Mutating a minibinder against 2-C-methyl-D-erythritol 2,4-cyclodiphosphate synthase

The target is bacterial 2-C-methyl-D-erythritol 2,4-cyclodiphosphate synthase.

Target sequence: MRIGIGIDVHQFAEGRKLIIGGVEVPSPIGLLGHSDADVLLHAISDALLGAAALGDIGKHFPDTSPDYKDADSMELLRHVCKLLEQEGYKPVNVDTMLLLEKPKIAPYIDQMRRNIARCLGLEINAVSVKATTNEKLGYVGRQEGACAHAVCLIENA

Starting binder, our first template: DRYRDIWEEIYDIIVDAELPPETHELMLKFGKKEREGMSKEFLIELLEELKKAAEKAKKEGDKEELFKKMEEIKKKLN

Predicted structure:
Amino acid sequence: MRIGIGIDVHQFAEGRKLIIGGVEVPSPIGLLGHSDADVLLHAISDALLGAAALGDIGKHFPDTSPDYKDADSMELLRHVCKLLEQEGYKPVNVDTMLLLEKPKIAPYIDQMRRNIARCLGLEINAVSVKATTNEKLGYVGRQEGACAHAVCLIENA
Amino acid sequence: DRYRDIWEEIYDIIVDAELPPETHELMLKFGKKEREGMSKEFLIELLEELKKAAEKAKKEGDKEELFKKMEEIKKKLN
Repeated sequence: MRIGIGIDVHQFAEGRKLIIGGVEVPSPIGLLGHSDADVLLHAISDALLGAAALGDIGKHFPDTSPDYKDADSMELLRHVCKLLEQEGYKPVNVDTMLLLEKPKIAPYIDQMRRNIARCLGLEINAVSVKATTNEKLGYVGRQEGACAHAVCLIENA
Repeated sequence: DRYRDIWEEIYDIIVDAELPPETHELMLKFGKKEREGMSKEFLIELLEELKKAAEKAKKEGDKEELFKKMEEIKKKLN
């Protein structure tokens, strides 16, 4: 049994869709990044890679590669799962926390959990997605960006 | 800007009132328009469409408070 942690941050930007957990959330602005900037899936990817001691998402999906411009972060997560399988691991559970002031994501959490569970080969009760504001403090509180934390367990397959 | 703040206020009302799935699609449509340029006319249209959806879905007591909030927002647009 191995533990992993991932933390990801993306800046809010005009002209971007807001994609979180593979769900497009209605929003006037989205998150900036080389991929679709899905901060939640990136944090999960980093947690899984970390648990397997495979580095981070930047090692495996470099921002300098045009192959990943506006890439679907769910596909990146699927690639991470294949890397785990090659190392003889499988996911056990994932717990996550999103820090953003707006928009409220509660209506979309169950779909995010379903998307993640399907990708990881897990039951929905093994995937937890939570959200909180930053109490108007810091870059999250000023609505300059969003942060995601992910923790996971993996085991020998 | 002012219209983005009003859009966010409308969004919060929809979430708090737990409006039905078709309002979700409306919000996506208007979120895309806001990324391309927000106007008073688009926000008024959004409020009218949400009012129609709410009339179909909510109990009478919930509708009264919801429509009061929508009217207050509409006044902010004038």

All structures and binding effects described here are computed rather than measured.

Q: What happens when the binder takes p.Arg4Asn/p.Met27Phe/p.Leu28His/p.Lys32His?

A: Predicted binding is reduced. In the template, Arg4 forms a salt bridge with target Glu14, Met27 and Leu28 rest against target Pro26, and Lys32 only grazes target Glu24. The mutant cannot be placed reliably, and no single mutation can be blamed.

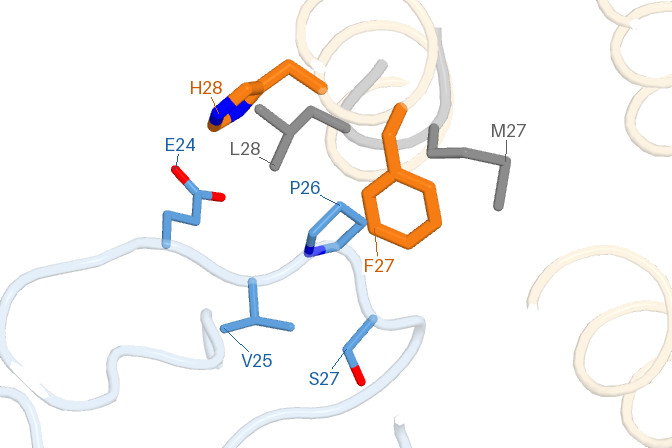
Binder p.Leu28His/p.Met27Phe overlaid near target Glu24 and Pro26, with old side chains gray, new ones orange and target residues blue. The close-ups each come from a single predicted structure, whose polar contacts are dashed; the description keeps to bonds found in a majority of the models.

Q: What does p.Val15Gly do?

A: It gives a poorer predicted binder. Val15, on the binder's first helix, sits against target Lys104 and Pro107. Glycine offers no side chain for that packing and may also loosen the helix.

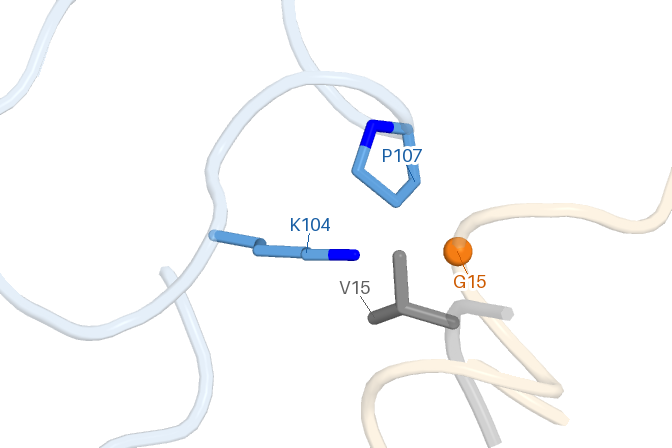
Binder p.Val15Gly beside target Lys104 and Pro107.

Q: How about p.Arg4His/p.Asp12Asn/p.Val15Ala/p.Asp16Glu?

A: The predicted effect is negative. Binder Arg4, Asp12 and Asp16 pair with target Glu14, Lys102 and Lys104, respectively. Removing charges while shrinking the valine could loosen the interface, though the new contacts are uncertain.

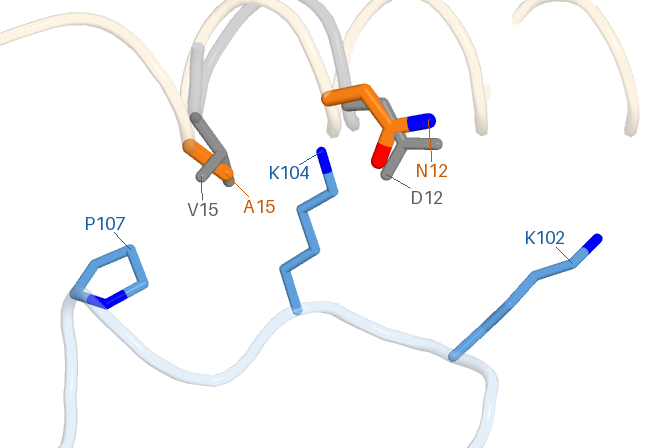
Binder p.Val15Ala/p.Asp12Asn with target Lys102, Lys104 and Pro107.

Q: Each mutation in p.Trp7Phe/p.Glu8Asp/p.Asp16Glu/p.His24Tyr keeps a ring or a charge. What follows?

A: This mutant is expected to be a weaker binder. The template's Trp7 covers the target loop from Pro26 to Pro28, Glu8 and Asp16 pair with target lysines, and His24 hydrogen-bonds to target Tyr108. Similar chemistry need not preserve reach or shape, but we cannot separate these effects.

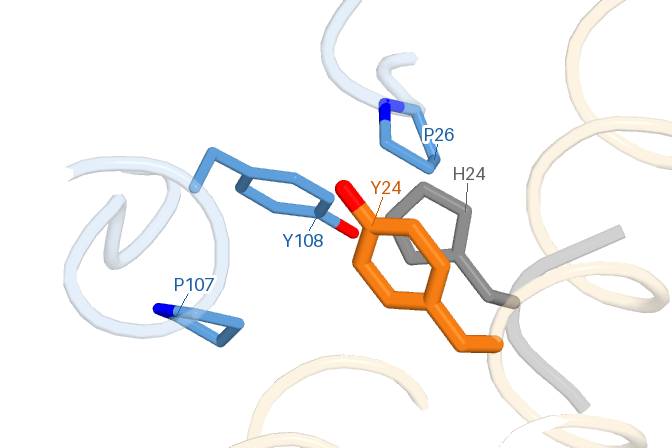
Binder p.His24Tyr overlaid near target Pro107 and Tyr108.

Q: Suppose we make p.Val15Asn?

A: Predicted binding is reduced, and the bound arrangement is uncertain. A polar amide probably suits the ring of target Pro107 and the hydrocarbon stem of target Lys104 less well than valine does.

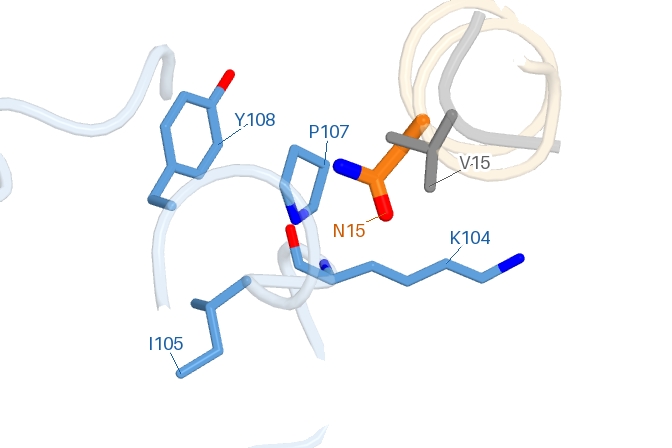
Binder p.Val15Asn superimposed beside target Lys104 and Pro107.

Q: And p.Trp7Phe by itself?

A: It is a poorer predicted binder. In this template, the smaller ring may cover target Pro26, Ser27 and Pro28 less effectively, although there is no dependable model to confirm that.

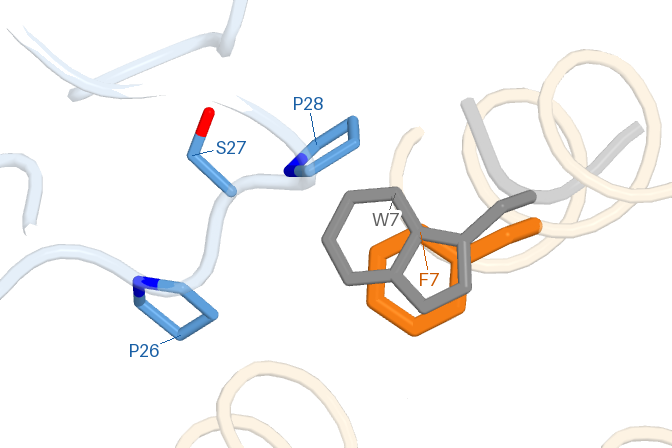
Binder p.Trp7Phe at target Pro26, Ser27 and Pro28.

Q: What do you expect from p.Arg4Lys/p.Glu8Asp/p.Val15Asp/p.Asp16Glu?

A: The predicted effect is negative. The binder's partners for target Glu14, Lys102 and Lys104 keep their charges but change reach, while an acid replaces the valine against target Pro107. Losing that nonpolar packing would fit the earlier Val15 mutants, but it is not isolated here.

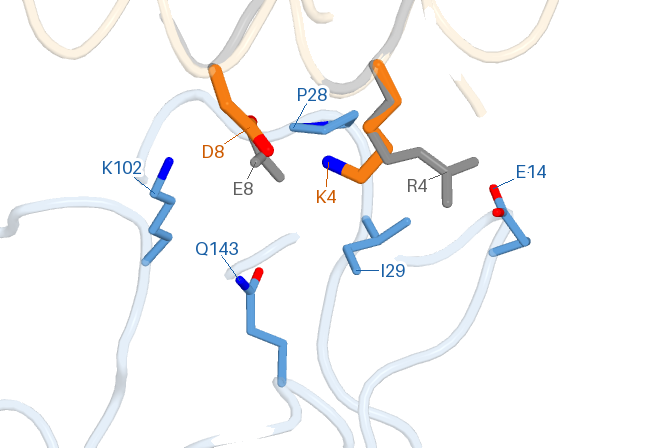
Binder p.Arg4Lys/p.Glu8Asp overlaid near target Glu14, Pro28 and Lys102.

Q: What comes of p.Glu34Tyr, on the second helix?

A: Predicted binding is improved. Both side chains lean on target Pro28, but an aromatic face is generally a better partner for proline than a carboxylate, which may explain the gain. Binder Arg4 also picks up contact with target Ile29. This mutant becomes the template.

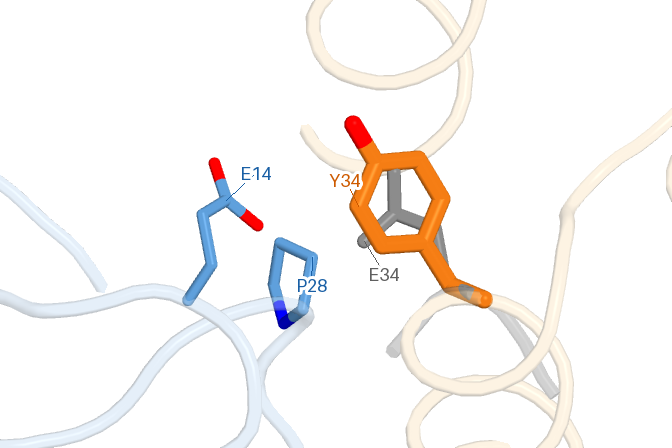
Binder p.Glu34Tyr with target Glu14 and Pro28.

Q: How does p.Leu28His fare alone?

A: It is expected to be a much weaker binder. Binder Leu28 lies against target Glu24 and Pro26, and a flat, polar imidazole may be unable to reproduce that fit.

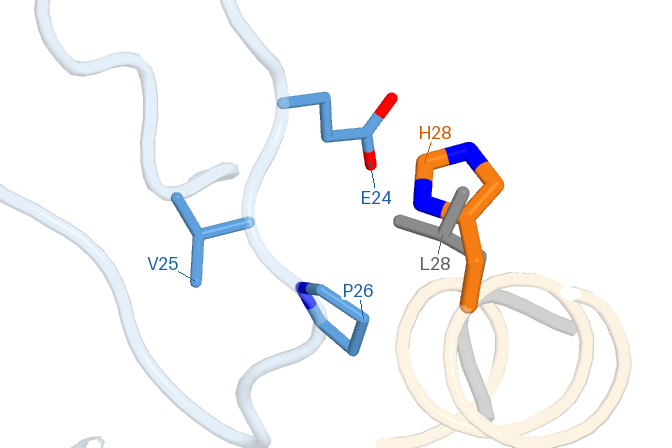
Binder p.Leu28His superimposed near target Glu24, Val25 and Pro26.

Q: What about p.Trp7Gln?

A: Predicted binding is greatly reduced, with no trustworthy placement on the target. Glutamine has no ring to lay over target Pro26 and Pro28, so lost aromatic packing is a likely cause.

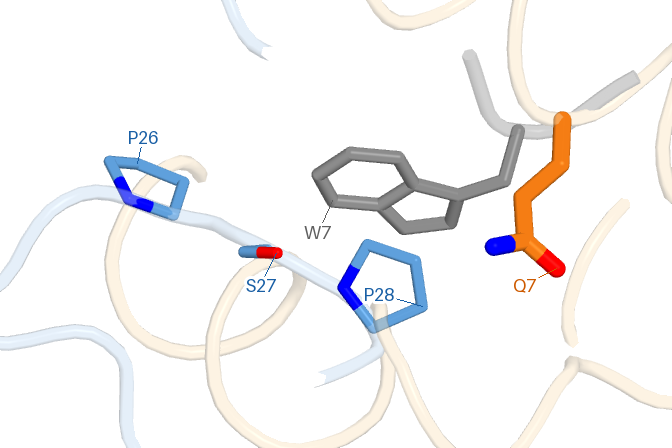
Binder p.Trp7Gln overlaid at target Pro26, Ser27 and Pro28.

Q: What is the effect of p.Asp12Pro?

A: The predicted effect is strongly negative. Proline cannot keep the aspartate's salt bridge to target Lys102. It also lacks a backbone amide hydrogen, so it probably distorts the first helix, which carries much of the binder's interface.

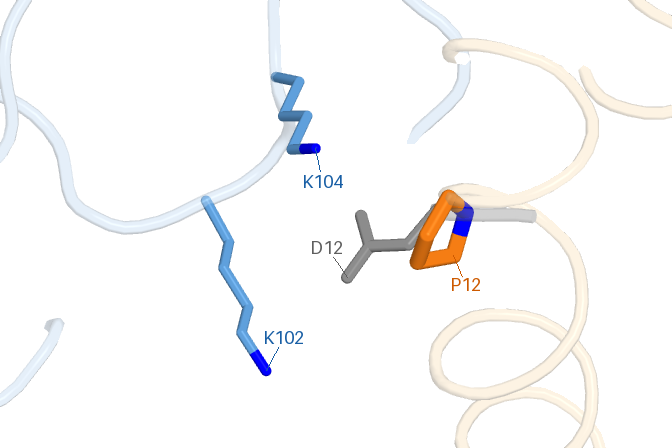
Binder p.Asp12Pro beside target Lys102 and Lys104.

Q: And p.Asp16Glu on its own?

A: Predicted binding is essentially unchanged. Either acid forms a salt bridge with target Lys104, whose flexible side chain presumably accommodates the extra length. The template keeps Asp16.

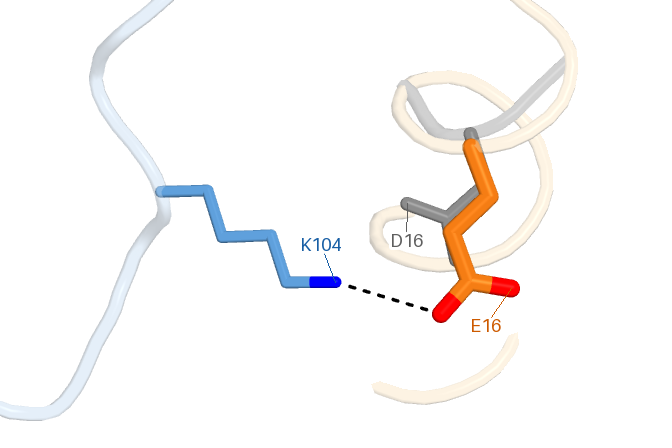
Binder p.Asp16Glu with target Lys104.

Q: Where does p.Tyr11Phe/p.Asp12Lys/p.Leu28Tyr/p.Gly31Lys take us?

A: To a much poorer predicted binder, whose contacts cannot be assigned. Binder Tyr11 loses the hydroxyl that can hydrogen-bond to the backbone of target Lys104, and a positive charge replaces the acid facing target Lys102. Bulk is also added near target Pro26 and Ser27. Any of these could contribute.

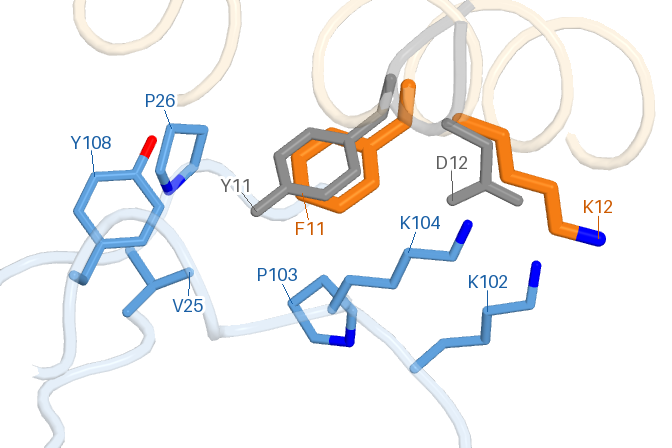
Binder p.Tyr11Phe/p.Asp12Lys overlaid near target Pro26, Lys102 and Lys104.

Q: What if we try p.Trp7Leu?

A: Predicted binding is sharply reduced. Leucine is nonpolar but branched and smaller, which suggests that the target stretch from Pro26 to Pro28 needs a flat ring as well as hydrophobicity.

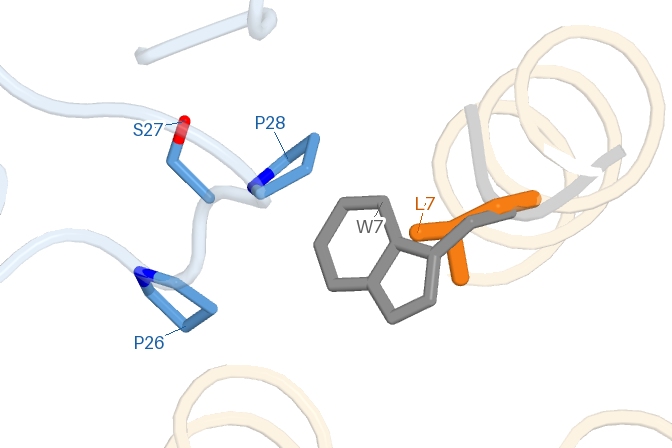
Binder p.Trp7Leu at target Pro26, Ser27 and Pro28.

Q: What does p.Leu28Tyr do alone?

A: We expect a much weaker binder. Tyrosine may be too bulky for leucine's place against target Glu24 and Pro26, though its position is unresolved. As with histidine, a polar ring seems a poor substitute.

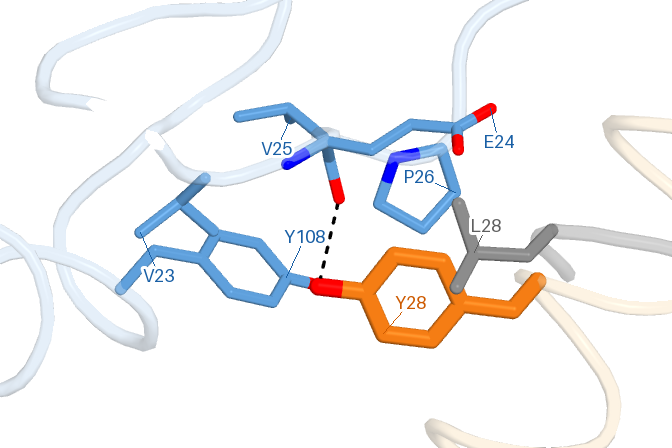
Binder p.Leu28Tyr near target Glu24, Pro26 and Tyr108.

Q: How would you judge p.Tyr11Phe/p.Asp12Glu/p.Met27Val/p.Arg35Glu?

A: Its predicted effect is strongly negative. Binder Arg35 pairs with target Glu24 and hydrogen-bonds to the backbone of target Ser27, so reversing its charge could bring repulsion. The other mutations alter partners of target Lys104, Lys102 and Pro26, leaving the cause open.

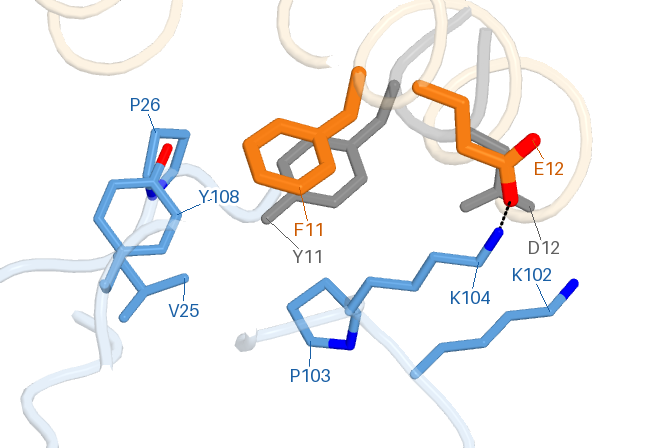
Binder p.Tyr11Phe/p.Asp12Glu with target Pro26, Lys102 and Lys104.

Q: What follows from p.Gly31Ala?

A: The mutant is a better predicted binder. Glycine only brushes target Ser27, whereas alanine settles against target Pro26 and Ser27. Its methyl group probably fills a small gap and may steady the second helix. Binder Arg4 loses contact with target Pro28, but this mutant becomes the template.

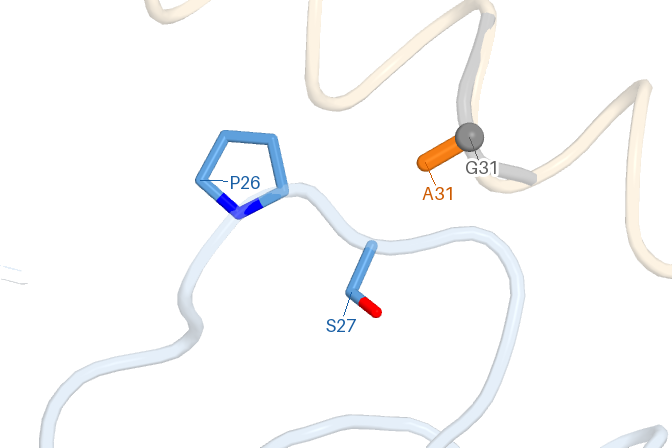
Binder p.Gly31Ala beside target Pro26 and Ser27.

Q: How about p.Tyr11Met?

A: Predicted binding is greatly reduced. Tyrosine nestles among target Pro26, Pro103 and Lys104 and hydrogen-bonds to that lysine's backbone. Methionine only skims these residues and loses the bond. New packing between binder Glu8 and target Lys102 apparently does not compensate.

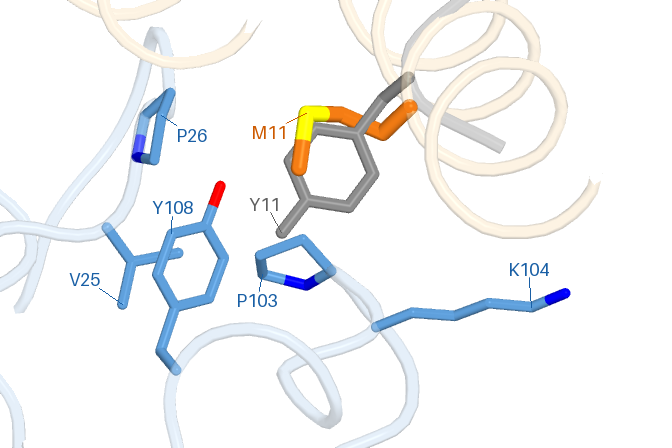
Binder p.Tyr11Met among target Pro26, Pro103, Lys104 and Tyr108.

Q: What happens with p.Trp7Phe/p.Glu8Asp/p.Leu50Phe/p.Lys63Leu?

A: Predicted binding is greatly improved, and all four mutations enter the template. Binder Phe7 meets target Pro26, Ser27 and Pro28, where the preceding template's Trp7 meets just the prolines. Binder Asp8 rests on target Lys102, which Glu8 scarcely reaches. Positions 50 and 63, on the third and fourth helices, have no lasting target contact before or after.

Elsewhere, binder Tyr3 and Arg4 gain contact with target Pro28. However, binder Asp12 loses its salt bridge, binder Ala31 loses its packing, and binder Asp1 approaches the like-charged target Glu14. These contacts do not readily explain so large a gain. Since p.Trp7Phe alone reduces predicted binding in the starting design, context seems to matter, and no one mutation earns the credit.

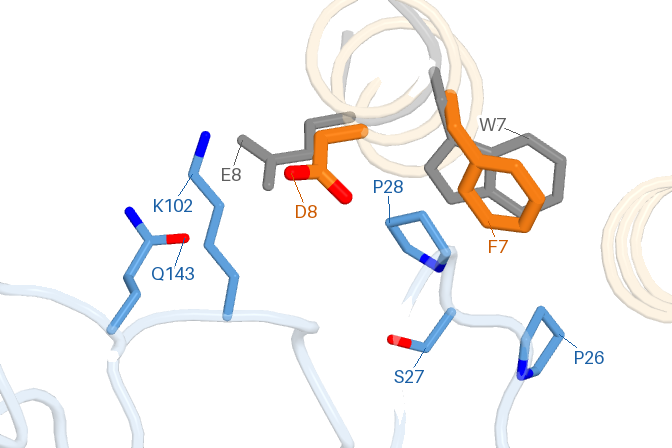
Binder p.Trp7Phe/p.Glu8Asp with target Pro26, Ser27, Pro28 and Lys102.

The best design overall carries p.Trp7Phe/p.Glu8Asp/p.Gly31Ala/p.Glu34Tyr/p.Leu50Phe/p.Lys63Leu. Its interface is modelled with confidence, and it is expected to be a much stronger binder than the start.

Final sequence: DRYRDIFDEIYDIIVDAELPPETHELMLKFAKKYREGMSKEFLIELLEEFKKAAEKAKKEGDLEELFKKMEEIKKKLN

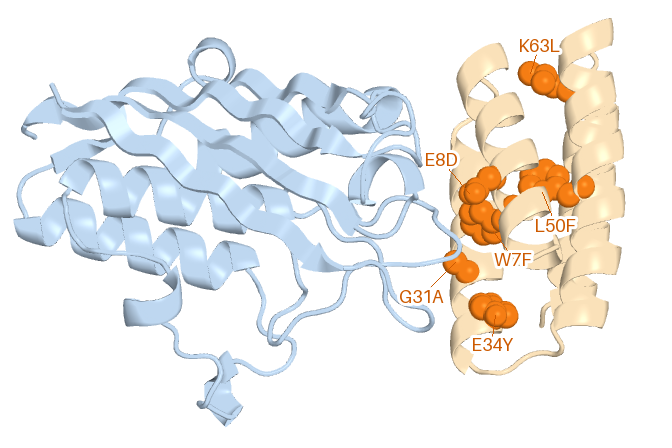
The whole final complex, with the target pale blue, the binder pale orange and side chains that differ from the start as orange spheres.

The predictions favor a binder that covers two proline-bearing stretches of the target, Glu24 to Pro28 and Lys102 to Tyr108. On the binder's first helix, they favor an aromatic ring at 7, tryptophan or phenylalanine depending on context, a tyrosine at 11 to span both stretches, and a nonpolar valine at 15. Either acid serves at 16, opposite target Lys104.

On the second helix, they favor leucine at 28, alanine over glycine at 31, and tyrosine at 34, which hydrogen-bonds to target Glu14 in the final model. Binder His24, Met27 and Arg35 keep their contacts with target Tyr108, Pro26 and Glu24, respectively, though none is mutated alone. The predictions argue against proline within the first helix, nonaromatic residues at 7 or 11, glycine or polar residues at 15, and polar rings at 28.